# Side-chain replacements in a minibinder for PilZ

The target is the Pseudomonas pilus assembly protein PilZ: MEDRRQHPRYQSTSRLEVHDQQSESYLGRIADLSSEGFMLCSMAPQSADTLVECKLVGEDMDEVRFTADCLWSREGAIGQPSWAGYHIIDIDALNMQKLQTILEHLQGEG

The starting binder has 85 residues: MNLDKYVTEEEAEEMAQVFDRVAGEVKSRAGAEMGRFLAERIRSQKLKARPVFIIFDRYARFLRFVGEEEGAEKMLEAARAFKAR

Predicted starting complex, target first:
Amino acid sequence: MEDRRQHPRYQSTSRLEVHDQQSESYLGRIADLSSEGFMLCSMAPQSADTLVECKLVGEDMDEVRFTADCLWSREGAIGQPSWAGYHIIDIDALNMQKLQTILEHLQGEG
Amino acid sequence: MNLDKYVTEEEAEEMAQVFDRVAGEVKSRAGAEMGRFLAERIRSQKLKARPVFIIFDRYARFLRFVGEEEGAEKMLEAARAFKAR
């Protein structure tokens, strides 16, 4: 599948964040999201090679719960963001339906 | 390629070389640094193919984010070629 979305619109329209279900800690803001994985941007470092029970949250949406594997995390220099990539490895049918609805909205914005 | 099997050391090296090549071609410093970092992740970690292809996809999206459209397309094309094996 070719990616034909306009690049400059990612930051201002997402307003999606990911939190750890267990600790409620903020993990980062969605920079890119798909049904199999996502990328987070944050000013705090992430831990690679860990499984995280995640909550995806947005202002006007039901939260979406899933388990993700942090495949990589690259810490930024002082004053620069950290970036982390995740694989969604476990998500039930109800939450997948919620995720697909969010993805349809993101495609409509881009 | 079977997405649920571990990539071999040879496959990992071939895949990592794509990341290094694209990192060497892009003008974005952030794009180049991320590509070399991910190449080393792929070489050093034992991963199944599905996670590796997710890494291809996320790097391509990162490259588009930093203005490297051509690099992103090369990553997606390479991922498709590996998947077809």
């Amino acid at each position: 599948m070719e990616d034909r979305r306009q690049h400059p619109r990612y930051q201002s329209t997402s307003r999606l964040e990911v939190h750890d279900q267990q600790s409620e800690s903020y993990l980062g803001r969605i920079a890119d999201l798909s049904s199999e994985g996502f990328m987070l941007c944050s000013m705090a470092p992430q831990s690679a090679d860990t499984l995280v029970e995640c909550k995806l949250v947005g202002e006007d949406m039901d939260e979406v719960r899933f388990t993700a594997d942090c495949l990589w995390s690259r810490e930024g220099a002082i004053g620069q963001p950290s970036w982390a990539g995740y694989h969604i490895i476990d998500i039930d049918a109800l939450n997948m339906q919620k995720l697909q609805t969010i993805l349809e909205h993101l495609q409509g914005e881009g | 390629m079977n997405l649920d099997k571990y990539v071999t050391e040879e496959e990992a090296e071939e895949m990592a070389q794509v990341f290094d090549r694209v990192a060497g071609e892009v003008k974005s410093r952030a794009g180049a640094e991320m590509g070399r970092f991910l190449a080393e992740r792929i070489r050093s970690q034992k991963l199944k193919a599905r996670p590796v292809f997710i890494i291809f996809d996320r790097y391509a999206r990162f490259l588009r984010f930093v203005g490297e459209e051509e690099g992103a397309e090369k990553m997606l094309e390479a991922a498709r070629a590996f998947k077809a094996r």

Binder helices 2 and 3 lie across the strands of PilZ. There the target offers a hydrophobic patch of Met39, Leu71, Trp72 and Trp83, bordered by Asp32, Glu36, Asp49, Arg74 and His87.

All structures and outcomes here are computed rather than measured. Each candidate makes replacements in the parent sequence, the best binder so far, and is compared with it.

## Pro51Met and Gly67His

Binder Pro51 rests against target Leu71 and His87, while Gly67, in a loop, has no lasting contact. The predicted outcome for engagement of PilZ is a loss. No reliable binding arrangement emerges, and either replacement could be responsible.

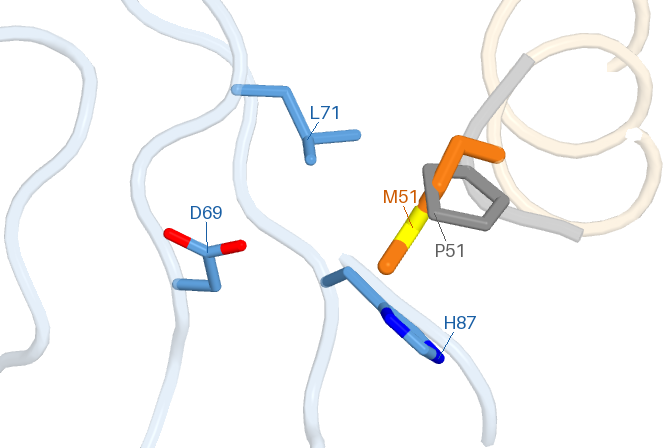
Pro51Met near target Asp69, Leu71 and His87, with the old side chain gray, the new one orange and target residues blue. Dashes in these pictures mark polar contacts in a single prediction; the text follows the consensus of the predictions, so the two can differ.

## Glu33Phe

Glu33, on helix 2, forms a salt bridge with target Arg74. According to the prediction, the variant binds far worse than the parent sequence. Its placement is uncertain, but a large ring may suit this charged edge poorly.

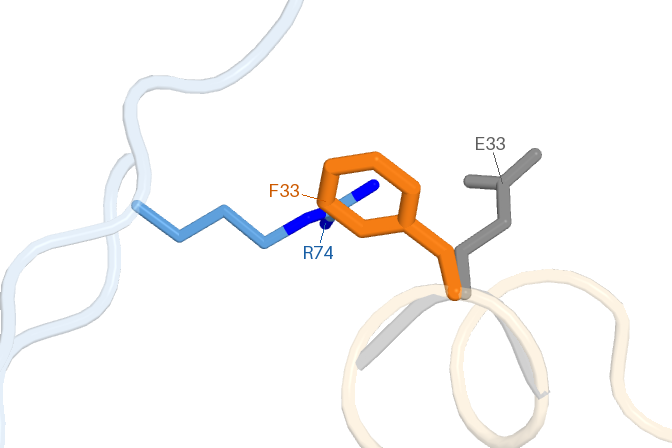
Glu33Phe beside target Arg74, laid onto the parent's pose.

## Leu38Glu and Phe65Leu

Binder Leu38 leans on target Trp72, and binder Phe65 on target Trp83. In simulations of the complex, the variant binds far less favorably. It finds no settled position. Burying a charge against Trp72 is plausibly costly, though the lost ring may also matter.

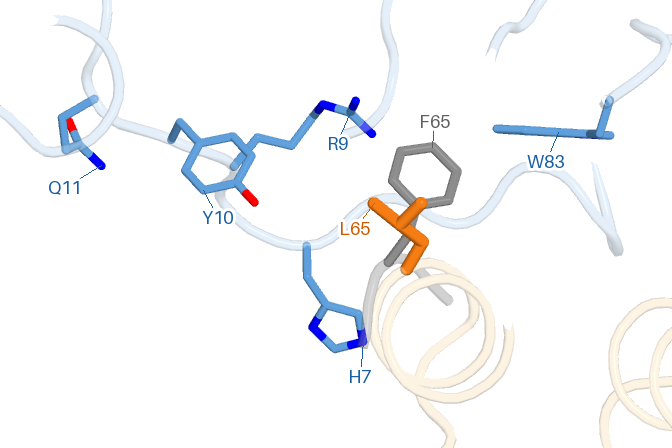
Phe65Leu with target His7, Arg9, Tyr10, Gln11 and Trp83.

## Glu33Asp and Arg61Ala

Both original residues form salt bridges, Glu33 with target Arg74 and Arg61, on helix 3, with target Asp32. The predicted result is a large improvement, and both replacements enter the parent sequence.

Asp33 only grazes Arg74, while Ala61 still touches Asp32. Binder Arg58 gains contact with target Met39 and loses hydrogen bonds to target Ser34 and the Gly37 backbone. Shorter side chains may let the helices seat better, but neither replacement can be credited alone.

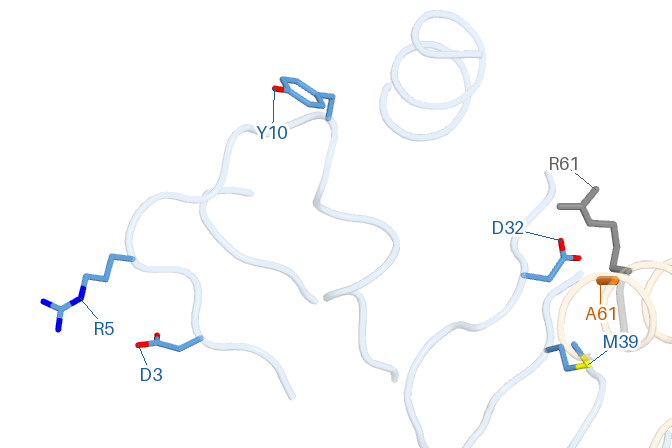
Arg61Ala among target residues including Asp32 and Met39.

## Ile54Arg and Phe65Ile

On helix 3, Ile54 contacts target Glu36, Leu71 and His87, and Phe65 meets target Trp83. This candidate is predicted to bind worse than the parent sequence. Ile65 still reaches Trp83, but Arg54 lets go of Leu71, and binder Arg50 loses its salt bridge to Glu36. Those losses may explain the decline.

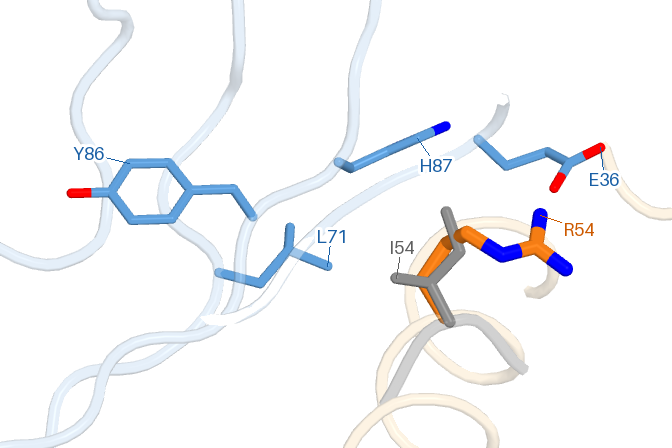
Ile54Arg with target Glu36, Leu71, Tyr86 and His87.

## Asp33Trp

Binder Asp33 makes only glancing contact with target Arg74. With tryptophan here, modelled binding is far less favorable, and the complex is poorly defined. Both aromatics tried at this position fare badly, suggesting that bulk or lost negative charge matters more than an intact salt bridge.

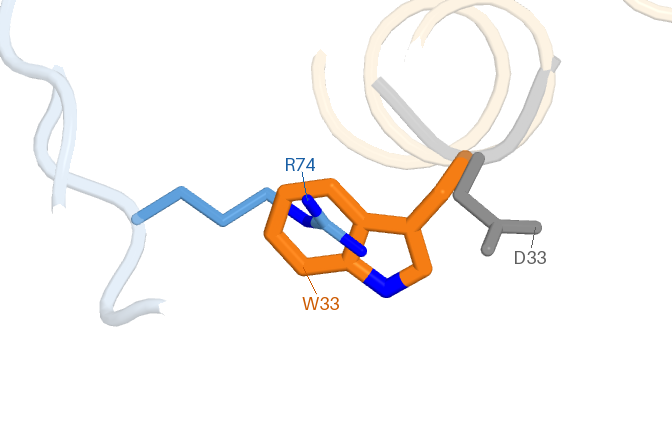
Asp33Trp beside target Arg74, superimposed on the parent's pose.

## Pro51Asn

In the current parent sequence, Pro51 on helix 3 touches target Leu71. The computed outcome is a large loss. Asn51 keeps that contact and adds a hydrogen bond to target His87, so the contacts do not explain the result. Proline's rigidity may help shape this part of the helix.

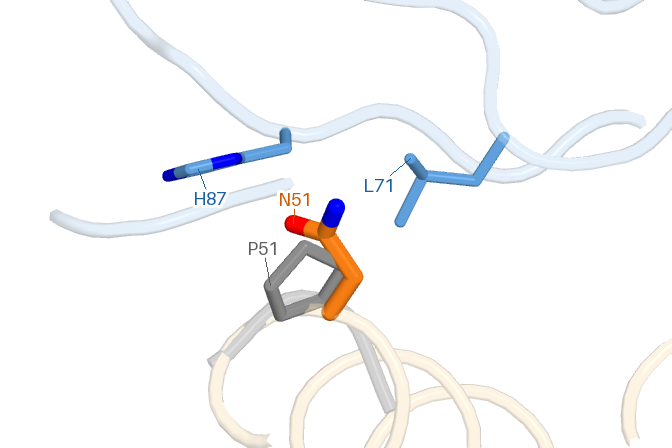
Pro51Asn with target Leu71 and His87.

## Ile54Arg

Binder Ile54, nestled against target Glu36, Leu71 and His87, now changes alone. The prediction has this variant binding far worse, with no dependable placement. A compact hydrophobic residue probably fits best. Why the earlier pairing with Phe65Ile is less damaging is unclear.

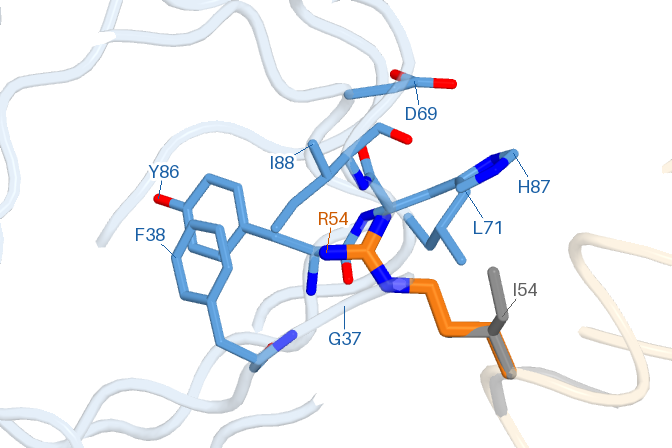
Ile54Arg on the parent's pose, near target residues including Phe38, Leu71 and His87.

## Phe37Leu

Phe37, on helix 2, lies along target Trp72, Ser73 and Arg74. In simulations, the leucine variant binds far less favorably. Leu37 retains Trp72 and Arg74 but misses Ser73, suggesting that a flat ring covers this strand better than a branched chain.

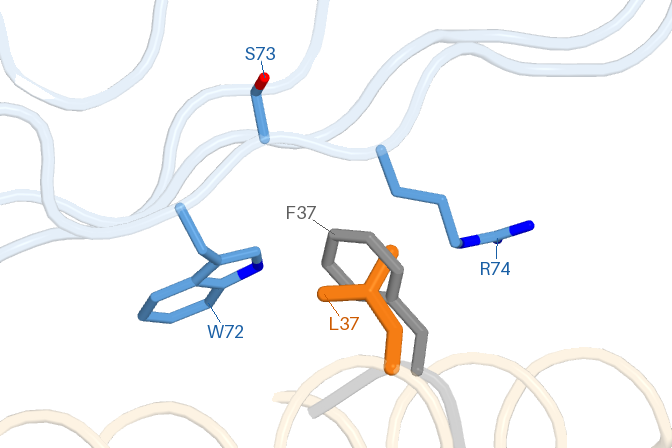
Phe37Leu against target Trp72, Ser73 and Arg74.

## Arg50Lys and Phe62Gln

On helix 3, Arg50 pairs with target Glu36 and touches His87, while Phe62 sits against target Met39 and Trp83. The predicted effect on engagement is a large loss. No clear complex forms in the model. Lysine preserves the charge, whereas glutamine brings a polar group to a hydrophobic patch, but their effects cannot be separated.

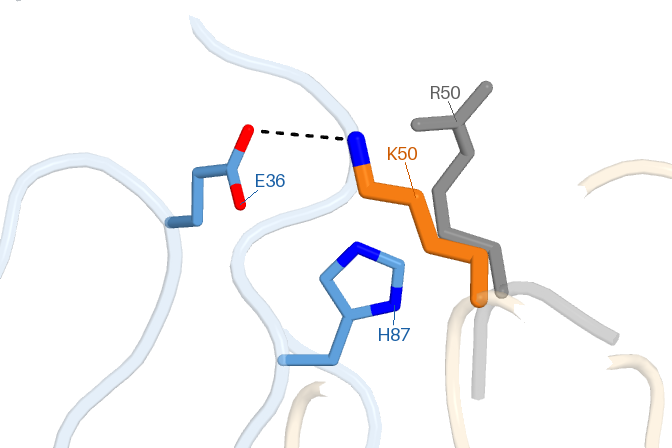
Arg50Lys with target Glu36 and His87.

## Gln45Lys

Gln45, in the loop between helices 2 and 3, just brushes target Asp49. According to the prediction, the variant binds better than the parent sequence. Lys45 lies against Asp49 and forms a salt bridge, the likely source of the gain. The replacement is carried forward.

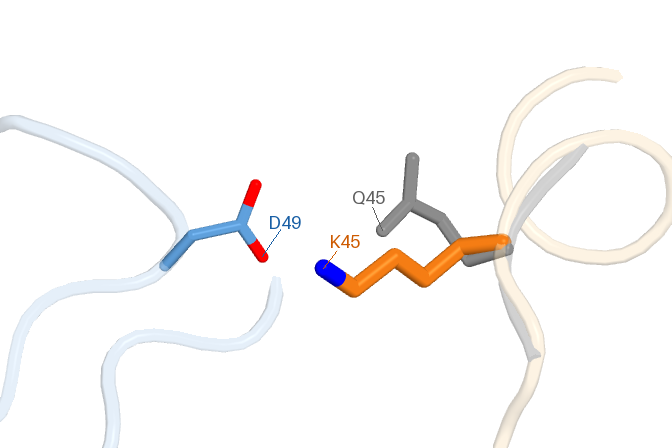
Gln45Lys beside target Asp49, with the old binder laid onto the new pose.

## Phe37Trp and Lys45Tyr

Binder Phe37 covers target Trp72, Ser73 and Arg74, and binder Lys45 pairs with target Asp49. The simulated variant binds far less favorably. Trp37 touches the same residues, but Tyr45 hardly reaches Asp49. The lost salt bridge probably contributes, and the larger ring at 37 may fit less well.

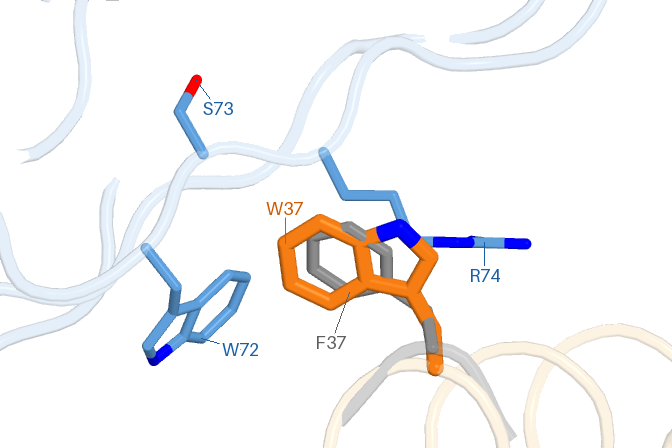
Phe37Trp against target Trp72, Ser73 and Arg74.

## Phe62Leu and Leu76Gly

Binder Phe62 spans target Met39 and Trp83, while Leu76, on helix 4, has no regular partner on PilZ. The computed outcome is a large loss. Leu62 keeps only Met39, which may leave the patch underfilled, and glycine could also destabilize helix 4.

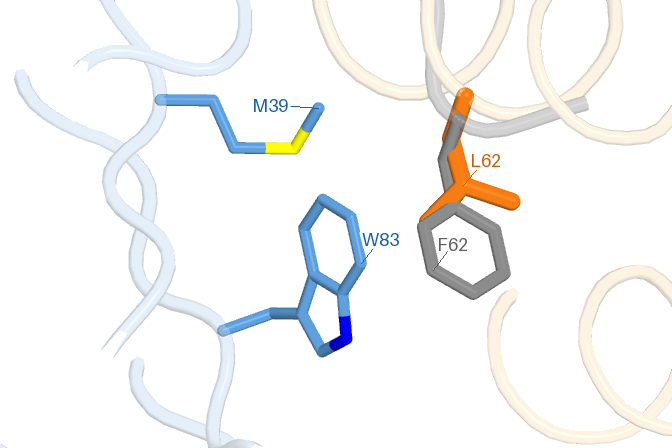
Phe62Leu with target Met39 and Trp83.

## Arg41Leu and Leu76Ile

Arg41, on helix 2, forms a salt bridge to target Asp49, hydrogen-bonds to the target's Leu71 backbone and rests on its Trp72. Binder Leu76 is outside the interface. Predicted binding is worse than for the parent sequence.

Leu41 keeps only Trp72. Binder Lys45 takes over the backbone hydrogen bond, and binder Phe37 loses target Ser73. Arginine's missing polar contacts seem the likeliest cause, though the replacement is not tested alone.

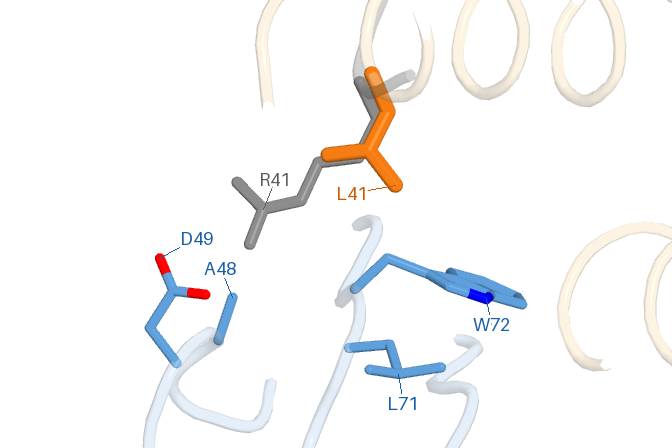
Arg41Leu with target Ala48, Asp49, Leu71 and Trp72.

## Arg50Phe

Binder Arg50 makes a salt bridge with target Glu36 and contacts target His87. In the modelled complex, the variant binds far less favorably. Phe50 touches both residues but cannot pair charges, which suggests that filling the space is not enough.

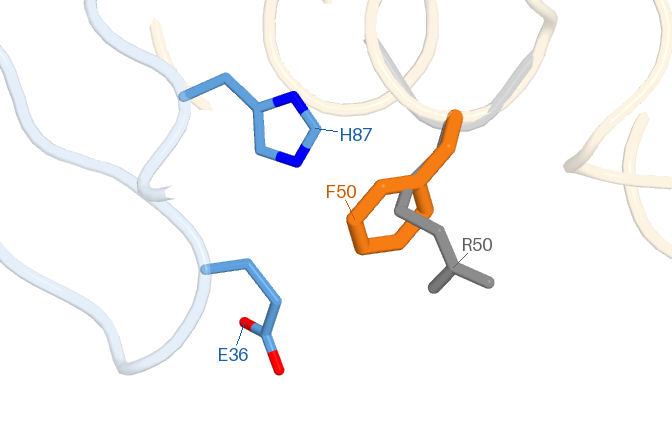
Arg50Phe with target Glu36 and His87.

## Phe37Gln and Lys45Tyr

The binder's Phe37 ring lies over target Trp72, Ser73 and Arg74, and its Lys45 bridges to target Asp49. The predicted outcome is a large loss. The binder's position is unresolved, plausibly because aromatic packing and a charge pair disappear together.

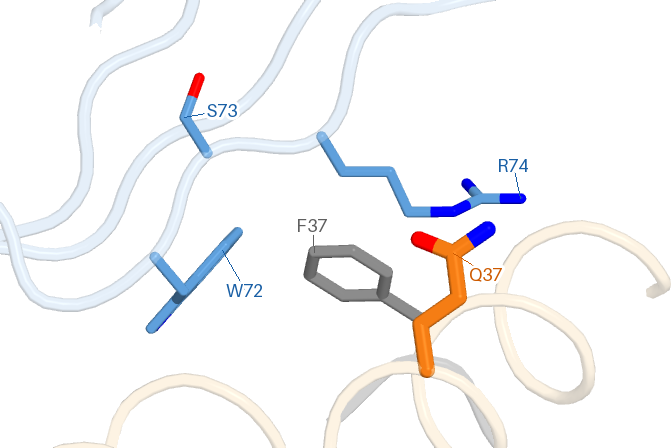
Phe37Gln on the parent's pose, beside target Trp72, Ser73 and Arg74.

## Leu76Gln

Leu76, on helix 4, makes no sustained contact with PilZ. The variant is predicted to bind about as well as the parent sequence, which stays unchanged. Gln76 also remains off the interface, probably explaining the tolerance.

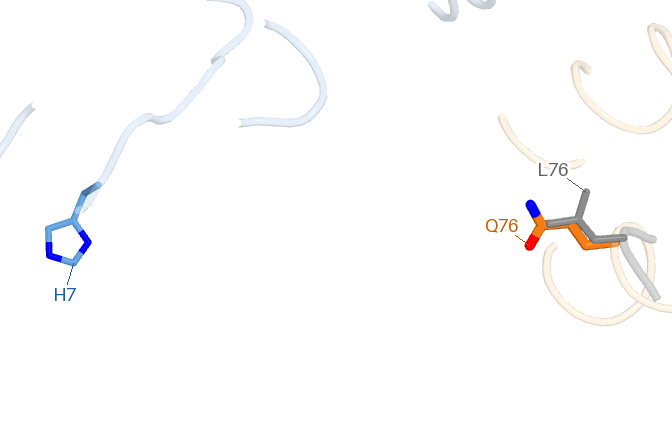
Leu76Gln with target His7.

## Phe37Gln and Ala61Val

Binder Phe37 contacts target Trp72, Ser73 and Arg74, and binder Ala61 touches target Asp32. In simulations, this candidate binds far less favorably and has no convincing placement. That fits the other losses on replacing Phe37, although valine, a poorer helix former than alanine, may contribute.

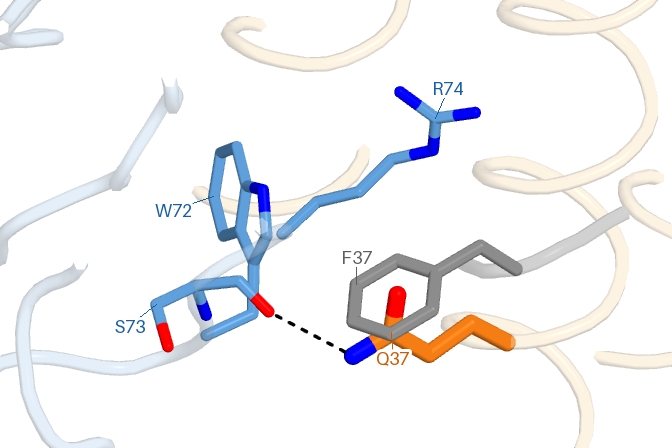
Phe37Gln with target Trp72, Ser73 and Arg74.

## Leu47Phe and Arg58Gln

Leu47, in a binder loop, has no consistent target contact. Arg58, on helix 3, forms a salt bridge with target Asp32 and lies against target Phe38 and Met39. The predicted outcome for engagement is an improvement, and both replacements are kept.

The binder shifts, and Phe47 lightly touches target Leu71. Gln58 hydrogen-bonds to target Trp72 and the backbones of target Phe38 and Tyr86, while contacting the target's Met39 and Gly85. A neutral amide, able to donate and accept hydrogen bonds, may suit this spot better than arginine, though Phe47 could share the credit.

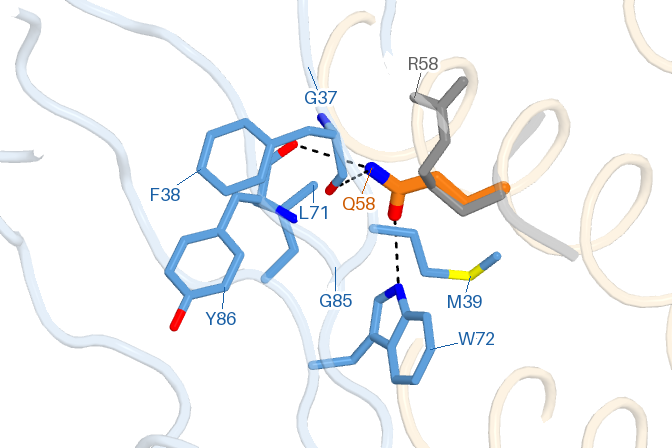
Arg58Gln among target residues including Phe38, Met39, Trp72, Gly85 and Tyr86.

## What PilZ wants from a binder

The best design carries Glu33Asp, Gln45Lys, Leu47Phe, Arg58Gln and Arg61Ala. Its interface is confidently modelled, and it is predicted to bind far better than the start.

Its sequence is: MNLDKYVTEEEAEEMAQVFDRVAGEVKSRAGADMGRFLAERIRSKKFKARPVFIIFDQYAAFLRFVGEEEGAEKMLEAARAFKAR

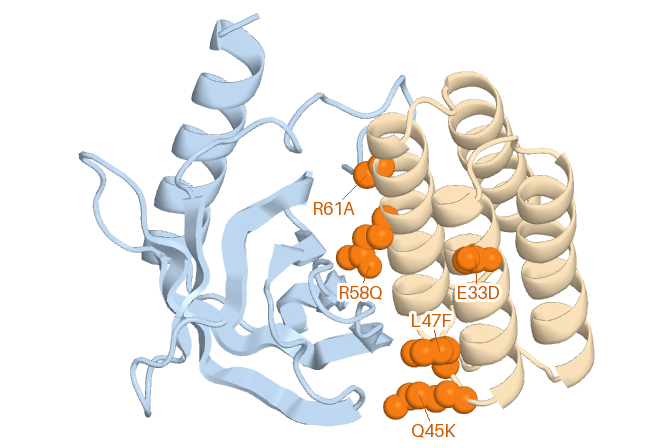
The final complex, with PilZ pale blue, the binder pale orange and side chains that differ from the start as orange spheres.

The predictions favor a hydrophobic center, with binder Met34, Phe37, Leu38, Ile54, Ile55, Phe62 and Phe65 covering target Met39, Leu71, Trp72 and Trp83. Single replacements support keeping Phe37, Ile54 and nearby Pro51. Evidence for the others comes from paired replacements or contacts alone.

Around that center, they favor positive side chains facing acids: binder Arg41 and Lys45 at target Asp49, and binder Arg50 at target Glu36. Not every salt bridge needs keeping, however. The best design has a short aspartate at 33, a small alanine at 61 and a hydrogen-bonding glutamine at 58, each introduced as part of a pair.

On the binder, the predictions argue against aromatics at 33 or 50, arginine at 54, and smaller or polar substitutes for the central hydrophobic residues.